Nanobody variants against a Bacteroidota response regulatory domain

The site on this target, a response regulatory domain-containing protein from Bacteroidota, poses a problem of mixed chemistry. Its helices and loops place acidic and basic side chains among aliphatic groups and a tyrosine ring. A nanobody has to cover the nonpolar surface while compensating the charged and polar groups that it takes out of water.

Target sequence: MKIEDRNKEGLSILLVEDNFLNQKITTYNLRKYNHKVSIANNGLEAVNLFKEKKFDLILMDIMMPVMDGLEATREIRKIQKTDKLNEYTSIIAVTANTLDNDREKCLSWGMDEFIAKPFDMNQLNEILMNLKIV

Starting nanobody (VHH): QVQLQESGGGLVQPGGSLRLSCAASGFTISSYNLRWYRQAPGEEREFVAFINHNGGFTNYADSVKGRFTISRDNGKNTLYLQMNSLKPEDTAVYFCVARLNIRRDSWGQGTQVTVSS

The two are predicted to dock like this:
């Protein structure tokens, strides 16, 4: 699939991030690619939003103090098991650290891939292509 | 040139087991989410099972939960469906499916499973 076709439509993205400045920067960058961004400030908000709206992709910060991204992922995957499977949502873990044991945990909990922050759109787009989202 | 080929179907008695295989050629499955569907005569295709690209998430239709297990072997470029405690209502043609991108799925030819005494 050509990247041009995806850029015209954009993805529906749930950004789970507790830092306001990171929210603004990441949203600005995503919207340049015509993505529709919904914001959750923590894992509980992410779970609640996931019940209300369909998303193509979740960018999940795993290092949040209230409900972390691993707990939120577990809850989201439970919700998906009760729905029709054709609505699979990709979850990319966003982390300040790329330590191997965190990666294995993220993948074992049902995440699709991870990306280190800070990241640019070239890094994200490469992951999206490898995951066959775009 | 992307192809999926199912095998392992056949005739089996109620309560029996079968293991279906889906061999991929023309691509490596390691980057792809994979699914099994089935279609009984006169019915629409029905979702059976899902496994994501790294195997960290699986899901099943309610009718097969606890009896069927989806798995993948990326080294053999093959998807599997272990079917236990088979029932007559499991009789169908079974298809493996790979989502090549958000707009296109590739389907196998199908393999017949018949559960009858």

Every structure here is a prediction, and every outcome is inferred from those structures without any measurement. Residues are numbered sequentially along each chain, not by an antibody scheme.

In the starting model, binder N33, F50, N52 and F57 gather around target Y88. Binder S31 and Y32, in CDR1, rest against target K132, while H53, N54 and N59, in CDR2, hydrogen-bond to the target backbone. Each mutant is compared with the parent sequence, meaning the best design up to that point.

1. F50W is computed to be strongly unfavorable. In the parent sequence, this CDR2 phenylalanine lies against target Y88, whereas the tryptophan mutant has no reliable bound pose. The larger indole may not fit in a space shared with the other side chains around that tyrosine. F50 is kept.

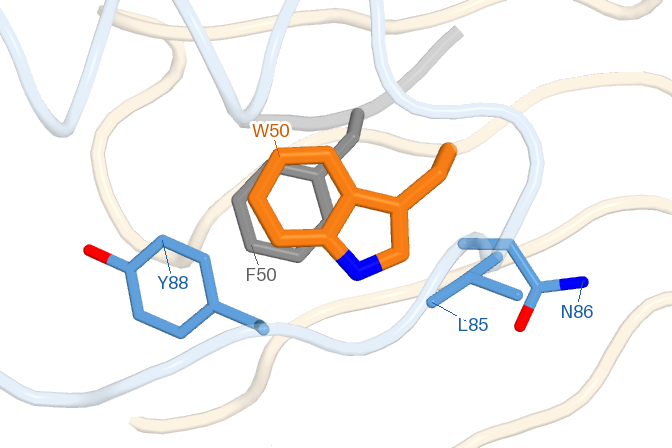
Binder edit F50W, with the old side chain in gray, the new one in orange, and target L85, N86 and Y88 in blue. Throughout, dashed lines are the polar contacts of just the one model drawn; some don't hold up in repeat predictions, and the text doesn't count them.

2. With R103W, in CDR3, predicted binding is reduced. The arginine has no consistent target contact at this stage, and the mutant cannot be placed with confidence, so the contacts do not explain the loss.

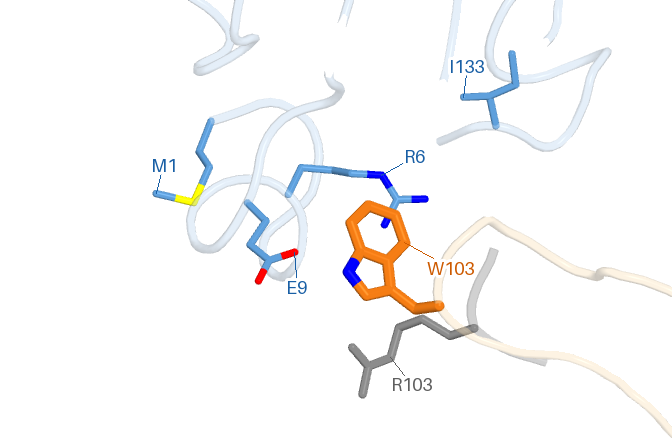
Binder edit R103W, shown with target M1, R6, E9 and I133.

3. N54D decreases predicted affinity. This CDR2 asparagine hydrogen-bonds to the backbone of target M111, and with aspartate the pose becomes uncertain. Aspartate has nearly the same shape, but it lacks the amide's hydrogen-bond donor and adds a charge, which may be costly so close to the target surface.

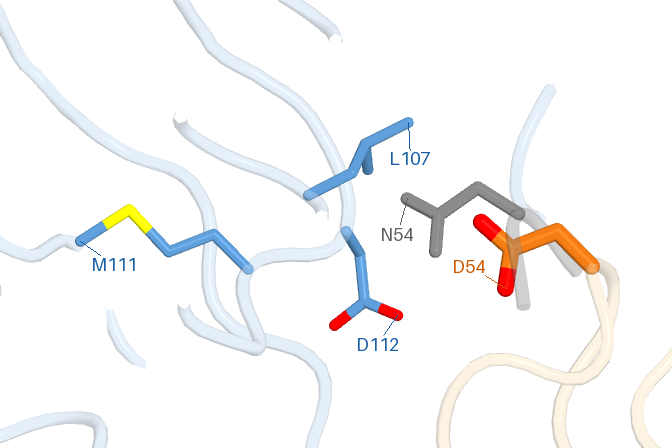
Binder edit N54D beside target L107, M111 and D112.

4. On making F57L, in CDR2, the modelled interface deteriorates sharply. The phenyl ring contacts target R77 and K81 on a helix and Y88 on a loop, and the leucine mutant yields no dependable complex. Hydrophobicity alone appears insufficient, perhaps because a flat ring spans these three side chains better than a shorter, branched group.

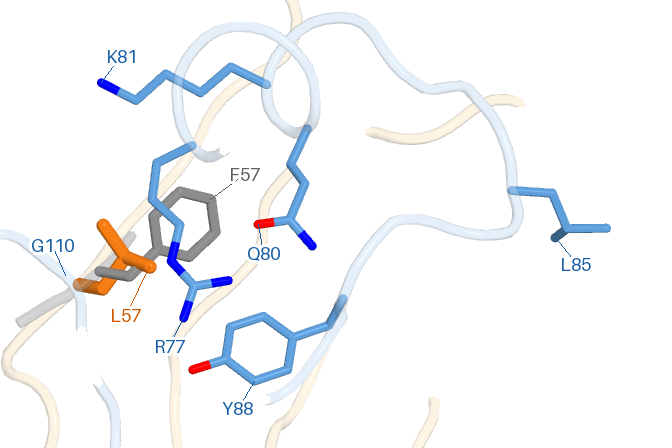
Binder edit F57L among target R77, Q80, K81, L85, Y88 and G110.

5. R99W, in CDR3, is computed to be unfavorable. The arginine only grazes target K132, and the mutant's binding mode is unresolved. So marginal a contact does not account for the result.

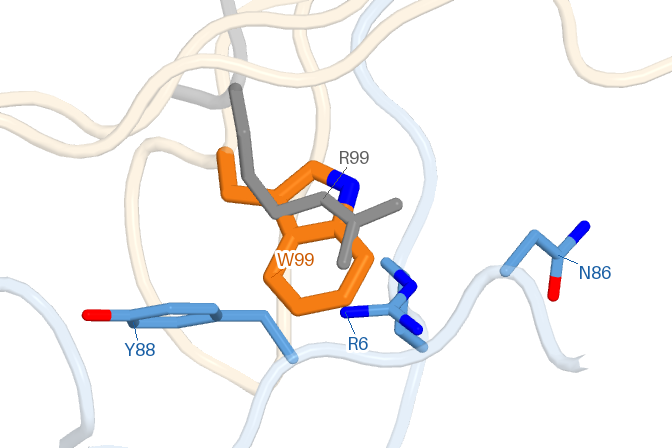
Binder edit R99W, with target R6, N86 and Y88.

6. For F57E, predicted binding is greatly reduced. Glutamate could in principle pair with target R77 or K81, both of which the parent ring touches along with Y88, but no credible pose emerges. Together with the leucine mutant, this suggests that the position depends on aromatic packing, which a complementary charge cannot replace.

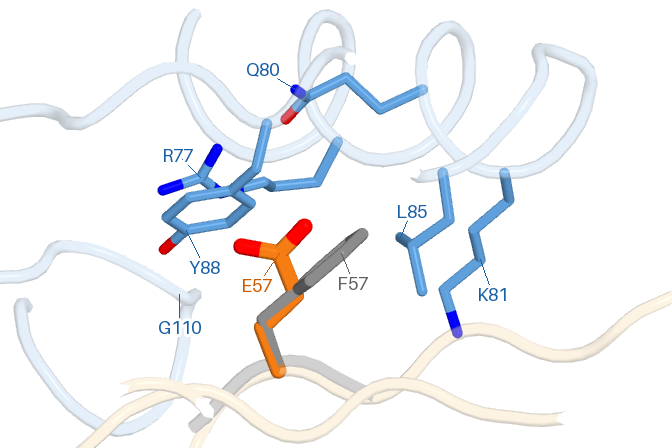
Binder edit F57E laid onto the parent's pose, with target R77, Q80, K81, L85, Y88 and G110.

7. G56D, in CDR2, causes a large decrease in predicted affinity. The glycine makes only glancing contact with target L107, S108 and G110, and the aspartate mutant has no well-defined placement. This stretch of the target also carries E104 and D112, so repulsion between like charges is a plausible cause.

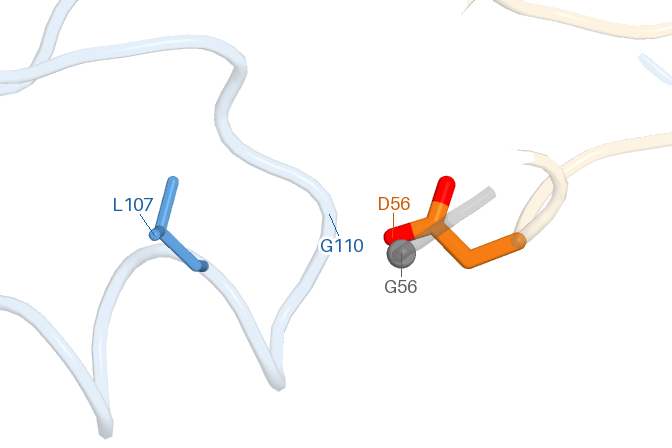
Binder edit G56D next to target L107 and G110.

8. The edit N59P is computed to be unfavorable. In the parent sequence, this CDR2 asparagine hydrogen-bonds to the backbone of target Q80 and leans on K81, while the mutant's pose is too uncertain to read. Proline removes the side-chain amide and restricts the binder's backbone, and either effect could contribute.

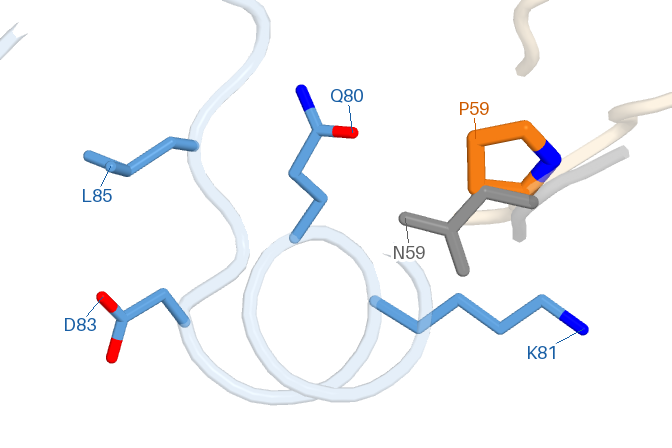
Binder edit N59P, with target Q80, K81, D83 and L85.

9. With Y32W, in CDR1, predicted binding is essentially unchanged. Tryptophan rests against target K132 just as tyrosine does, so either ring seems to give the lysine an adequate surface. The edit is not carried forward, and the starting design remains the parent sequence.

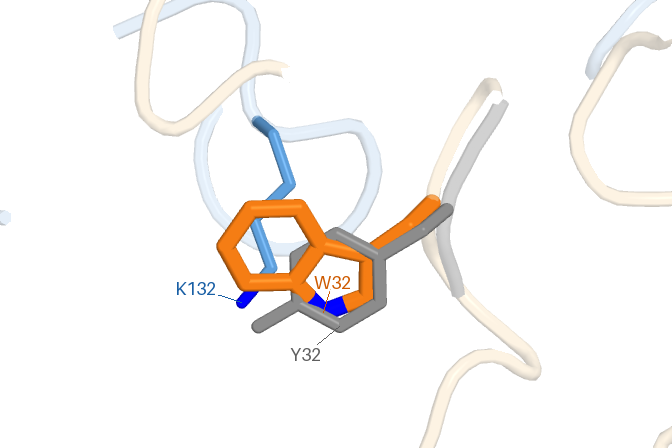
Binder edit Y32W alongside target K132.

10. With G56R, in CDR2, predicted affinity increases. Where glycine hardly reaches the surface, arginine forms a salt bridge with target E104 and lies along L107. A long aliphatic stem ending in a positive charge appears to suit this part of the helix, consistent with the opposite result for aspartate. Other contacts shift too. Binder H53 now hydrogen-bonds to the side chain of target D112 instead of its backbone, binder I102 gains a backbone-to-backbone hydrogen bond with target I133, and binder N54 loses its bond to the target M111 backbone. The gain may therefore involve more than the salt bridge. The G56R mutant becomes the parent sequence.

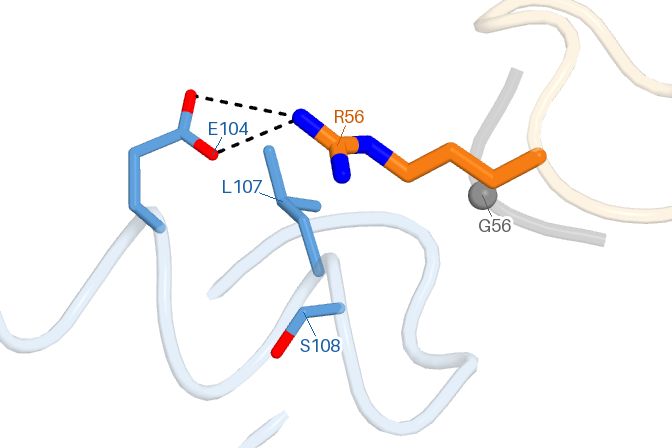
Binder edit G56R, with target E104, L107 and S108.

11. N54R is computed to be highly unfavorable. In the new parent sequence, the asparagine merely brushes target L107 and M111, yet the arginine mutant gives no trustworthy pose. Those light contacts explain little. Since aspartate also fares poorly here, the position may prefer a compact, neutral residue, possibly to maintain the shape of CDR2.

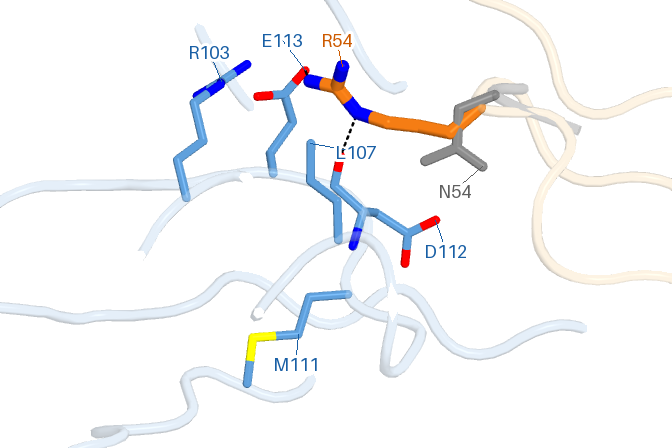
Binder edit N54R, shown with the target's R103, L107, M111, D112 and E113.

12. After N101L, in CDR3, the modelled interface deteriorates severely. The asparagine sits against V134, the last residue of the target sequence, and the leucine mutant cannot be positioned reliably. Leucine would ordinarily suit a valine neighbor, so the cause may lie in its shape or in the loop's conformation, though the contacts cannot settle this.

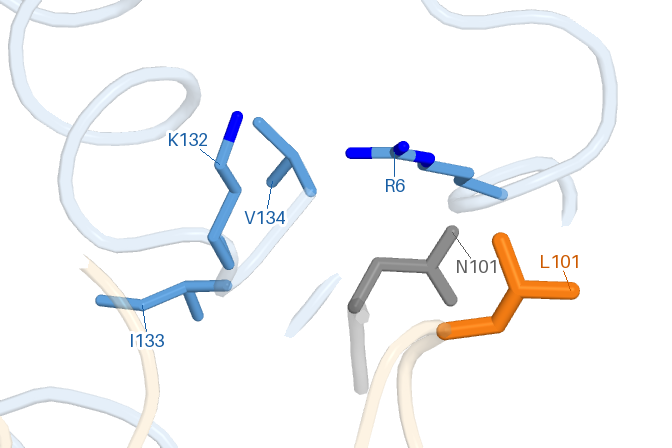
Binder edit N101L, with target R6, K132, I133 and V134.

13. F50Y reduces predicted binding by a wide margin. Phenylalanine still contacts target Y88 in the parent sequence, and one added hydroxyl is enough to leave the complex poorly defined. As with tryptophan, there may be too little room, and burying a polar group could add to the cost.

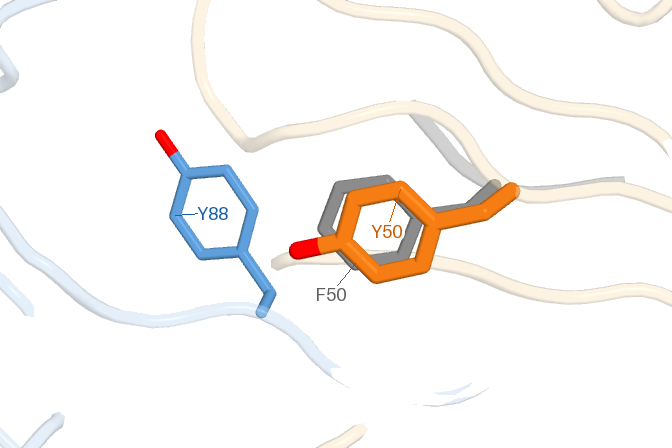
Binder edit F50Y beside target Y88.

14. I102V, in CDR3, is computed to be favorable. Isoleucine contacts target L11 and D56, whereas valine contacts target D56 and I133, and both make the backbone-to-backbone hydrogen bond with I133. Valine keeps the β-branch with one carbon fewer, which may let the loop settle more comfortably against the end of the target chain. The parent sequence now carries G56R and I102V.

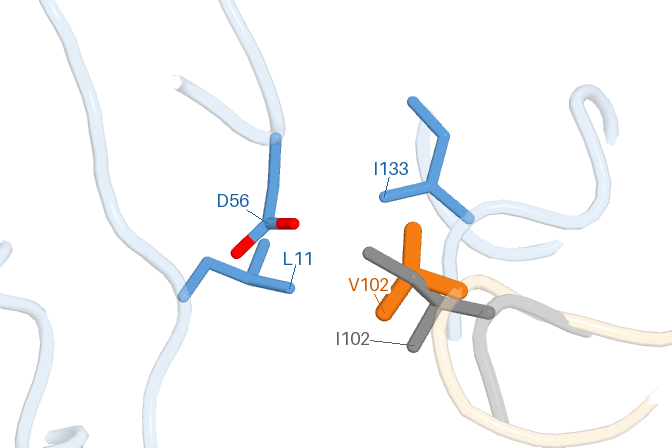
Binder edit I102V among target L11, D56 and I133.

15. For F50D, predicted affinity decreases steeply. The edit removes the ring that meets target Y88, and no convincing bound arrangement remains. Lost packing is a likely cause, perhaps compounded by a negative charge near target E87. Larger, hydroxylated and charged replacements all point to a closely fitted nonpolar site.

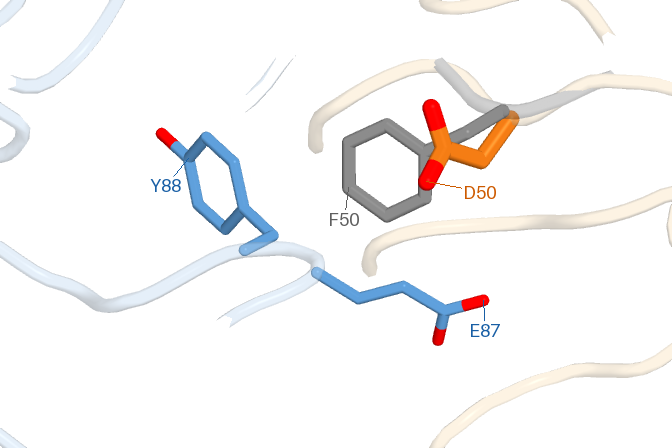
Binder edit F50D laid onto the parent's pose, with target E87 and Y88.

16. R103D leaves predicted binding much reduced. Although it has no settled partner in the starting design, this CDR3 arginine now lies against target E9, forms a salt bridge with it, and hydrogen-bonds to the backbone of E9 and G10. The aspartate mutant lacks a reliable pose. A carboxylate cannot donate such bonds and would be expected to repel E9. Tryptophan's earlier result also fits a preference for arginine, albeit in a different parent sequence.

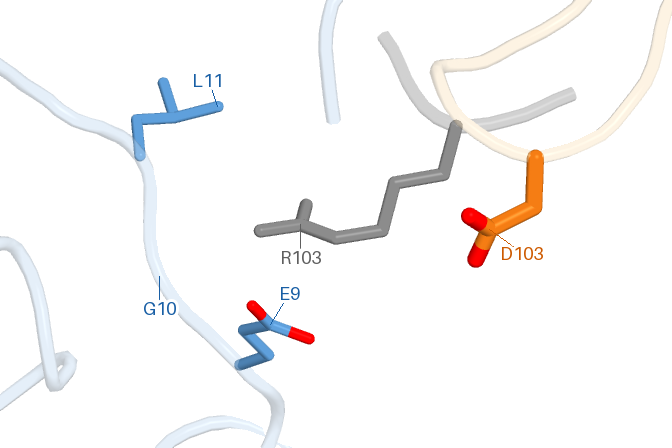
Binder edit R103D, with target E9, G10 and L11.

17. With V102M, the modelled interface deteriorates greatly. Methionine still touches target I133, but it loses valine's backbone hydrogen bond to that residue and its contact with target D56. Next door, binder R103 loses its hydrogen bond to the target G10 backbone. The longer, unbranched side chain probably displaces this part of CDR3, which both β-branched residues hold in a bonding position. V102 is kept.

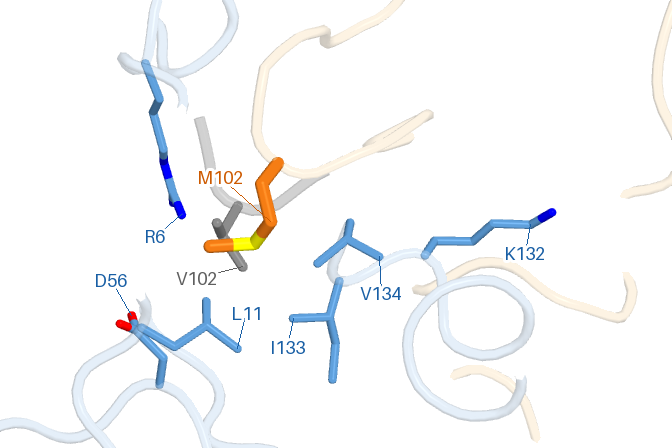
Binder edit V102M, with target R6, L11, D56, K132, I133 and V134.

The best design in the series is the starting nanobody with G56R and I102V. Its predicted binding is greatly improved over the start, although confidence in the modelled interface is moderate.

Final sequence: QVQLQESGGGLVQPGGSLRLSCAASGFTISSYNLRWYRQAPGEEREFVAFINHNGRFTNYADSVKGRFTISRDNGKNTLYLQMNSLKPEDTAVYFCVARLNVRRDSWGQGTQVTVSS

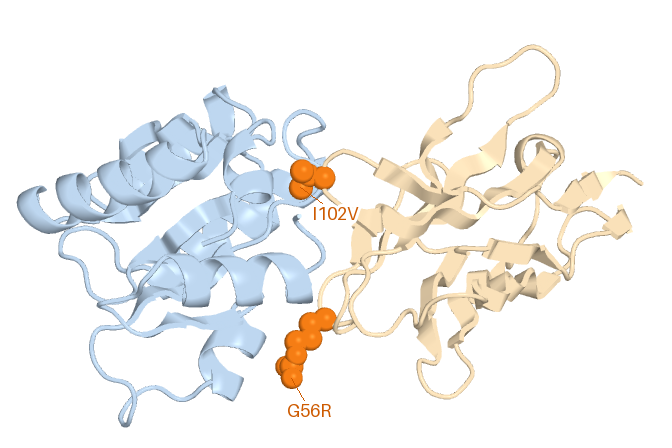
The whole final complex, with the target in pale blue, the binder in pale orange, and the side chains from G56R and I102V as orange spheres.

The predictions favor a binder built around target Y88, with phenylalanine at binder positions 50 and 57 and the latter also covering target R77 and K81. Polar contacts surround this center: binder N52 hydrogen-bonds to target Y88, H53 to D112 and N59 to the Q80 backbone, while binder R35 pairs with target E87. Of these four, only N59 is probed by an edit. Against target K132, either tyrosine or tryptophan serves at binder position 32.

Farther out, the models favor arginines that reach target glutamates, with binder R56 meeting E104 and binder R103 meeting E9. At binder position 102 they prefer a small β-branched residue, valine over isoleucine, that preserves backbone pairing with target I133. They also favor retaining binder N54, R99 and N101, for reasons the contacts leave unclear. The changes predicted to be worth avoiding are acidic residues at binder positions 50, 54, 56, 57 and 103, a larger or more polar ring at 50, arginine at 54, leucine at 57 or 101, proline at 59, tryptophan at 99 or 103, and methionine at 102.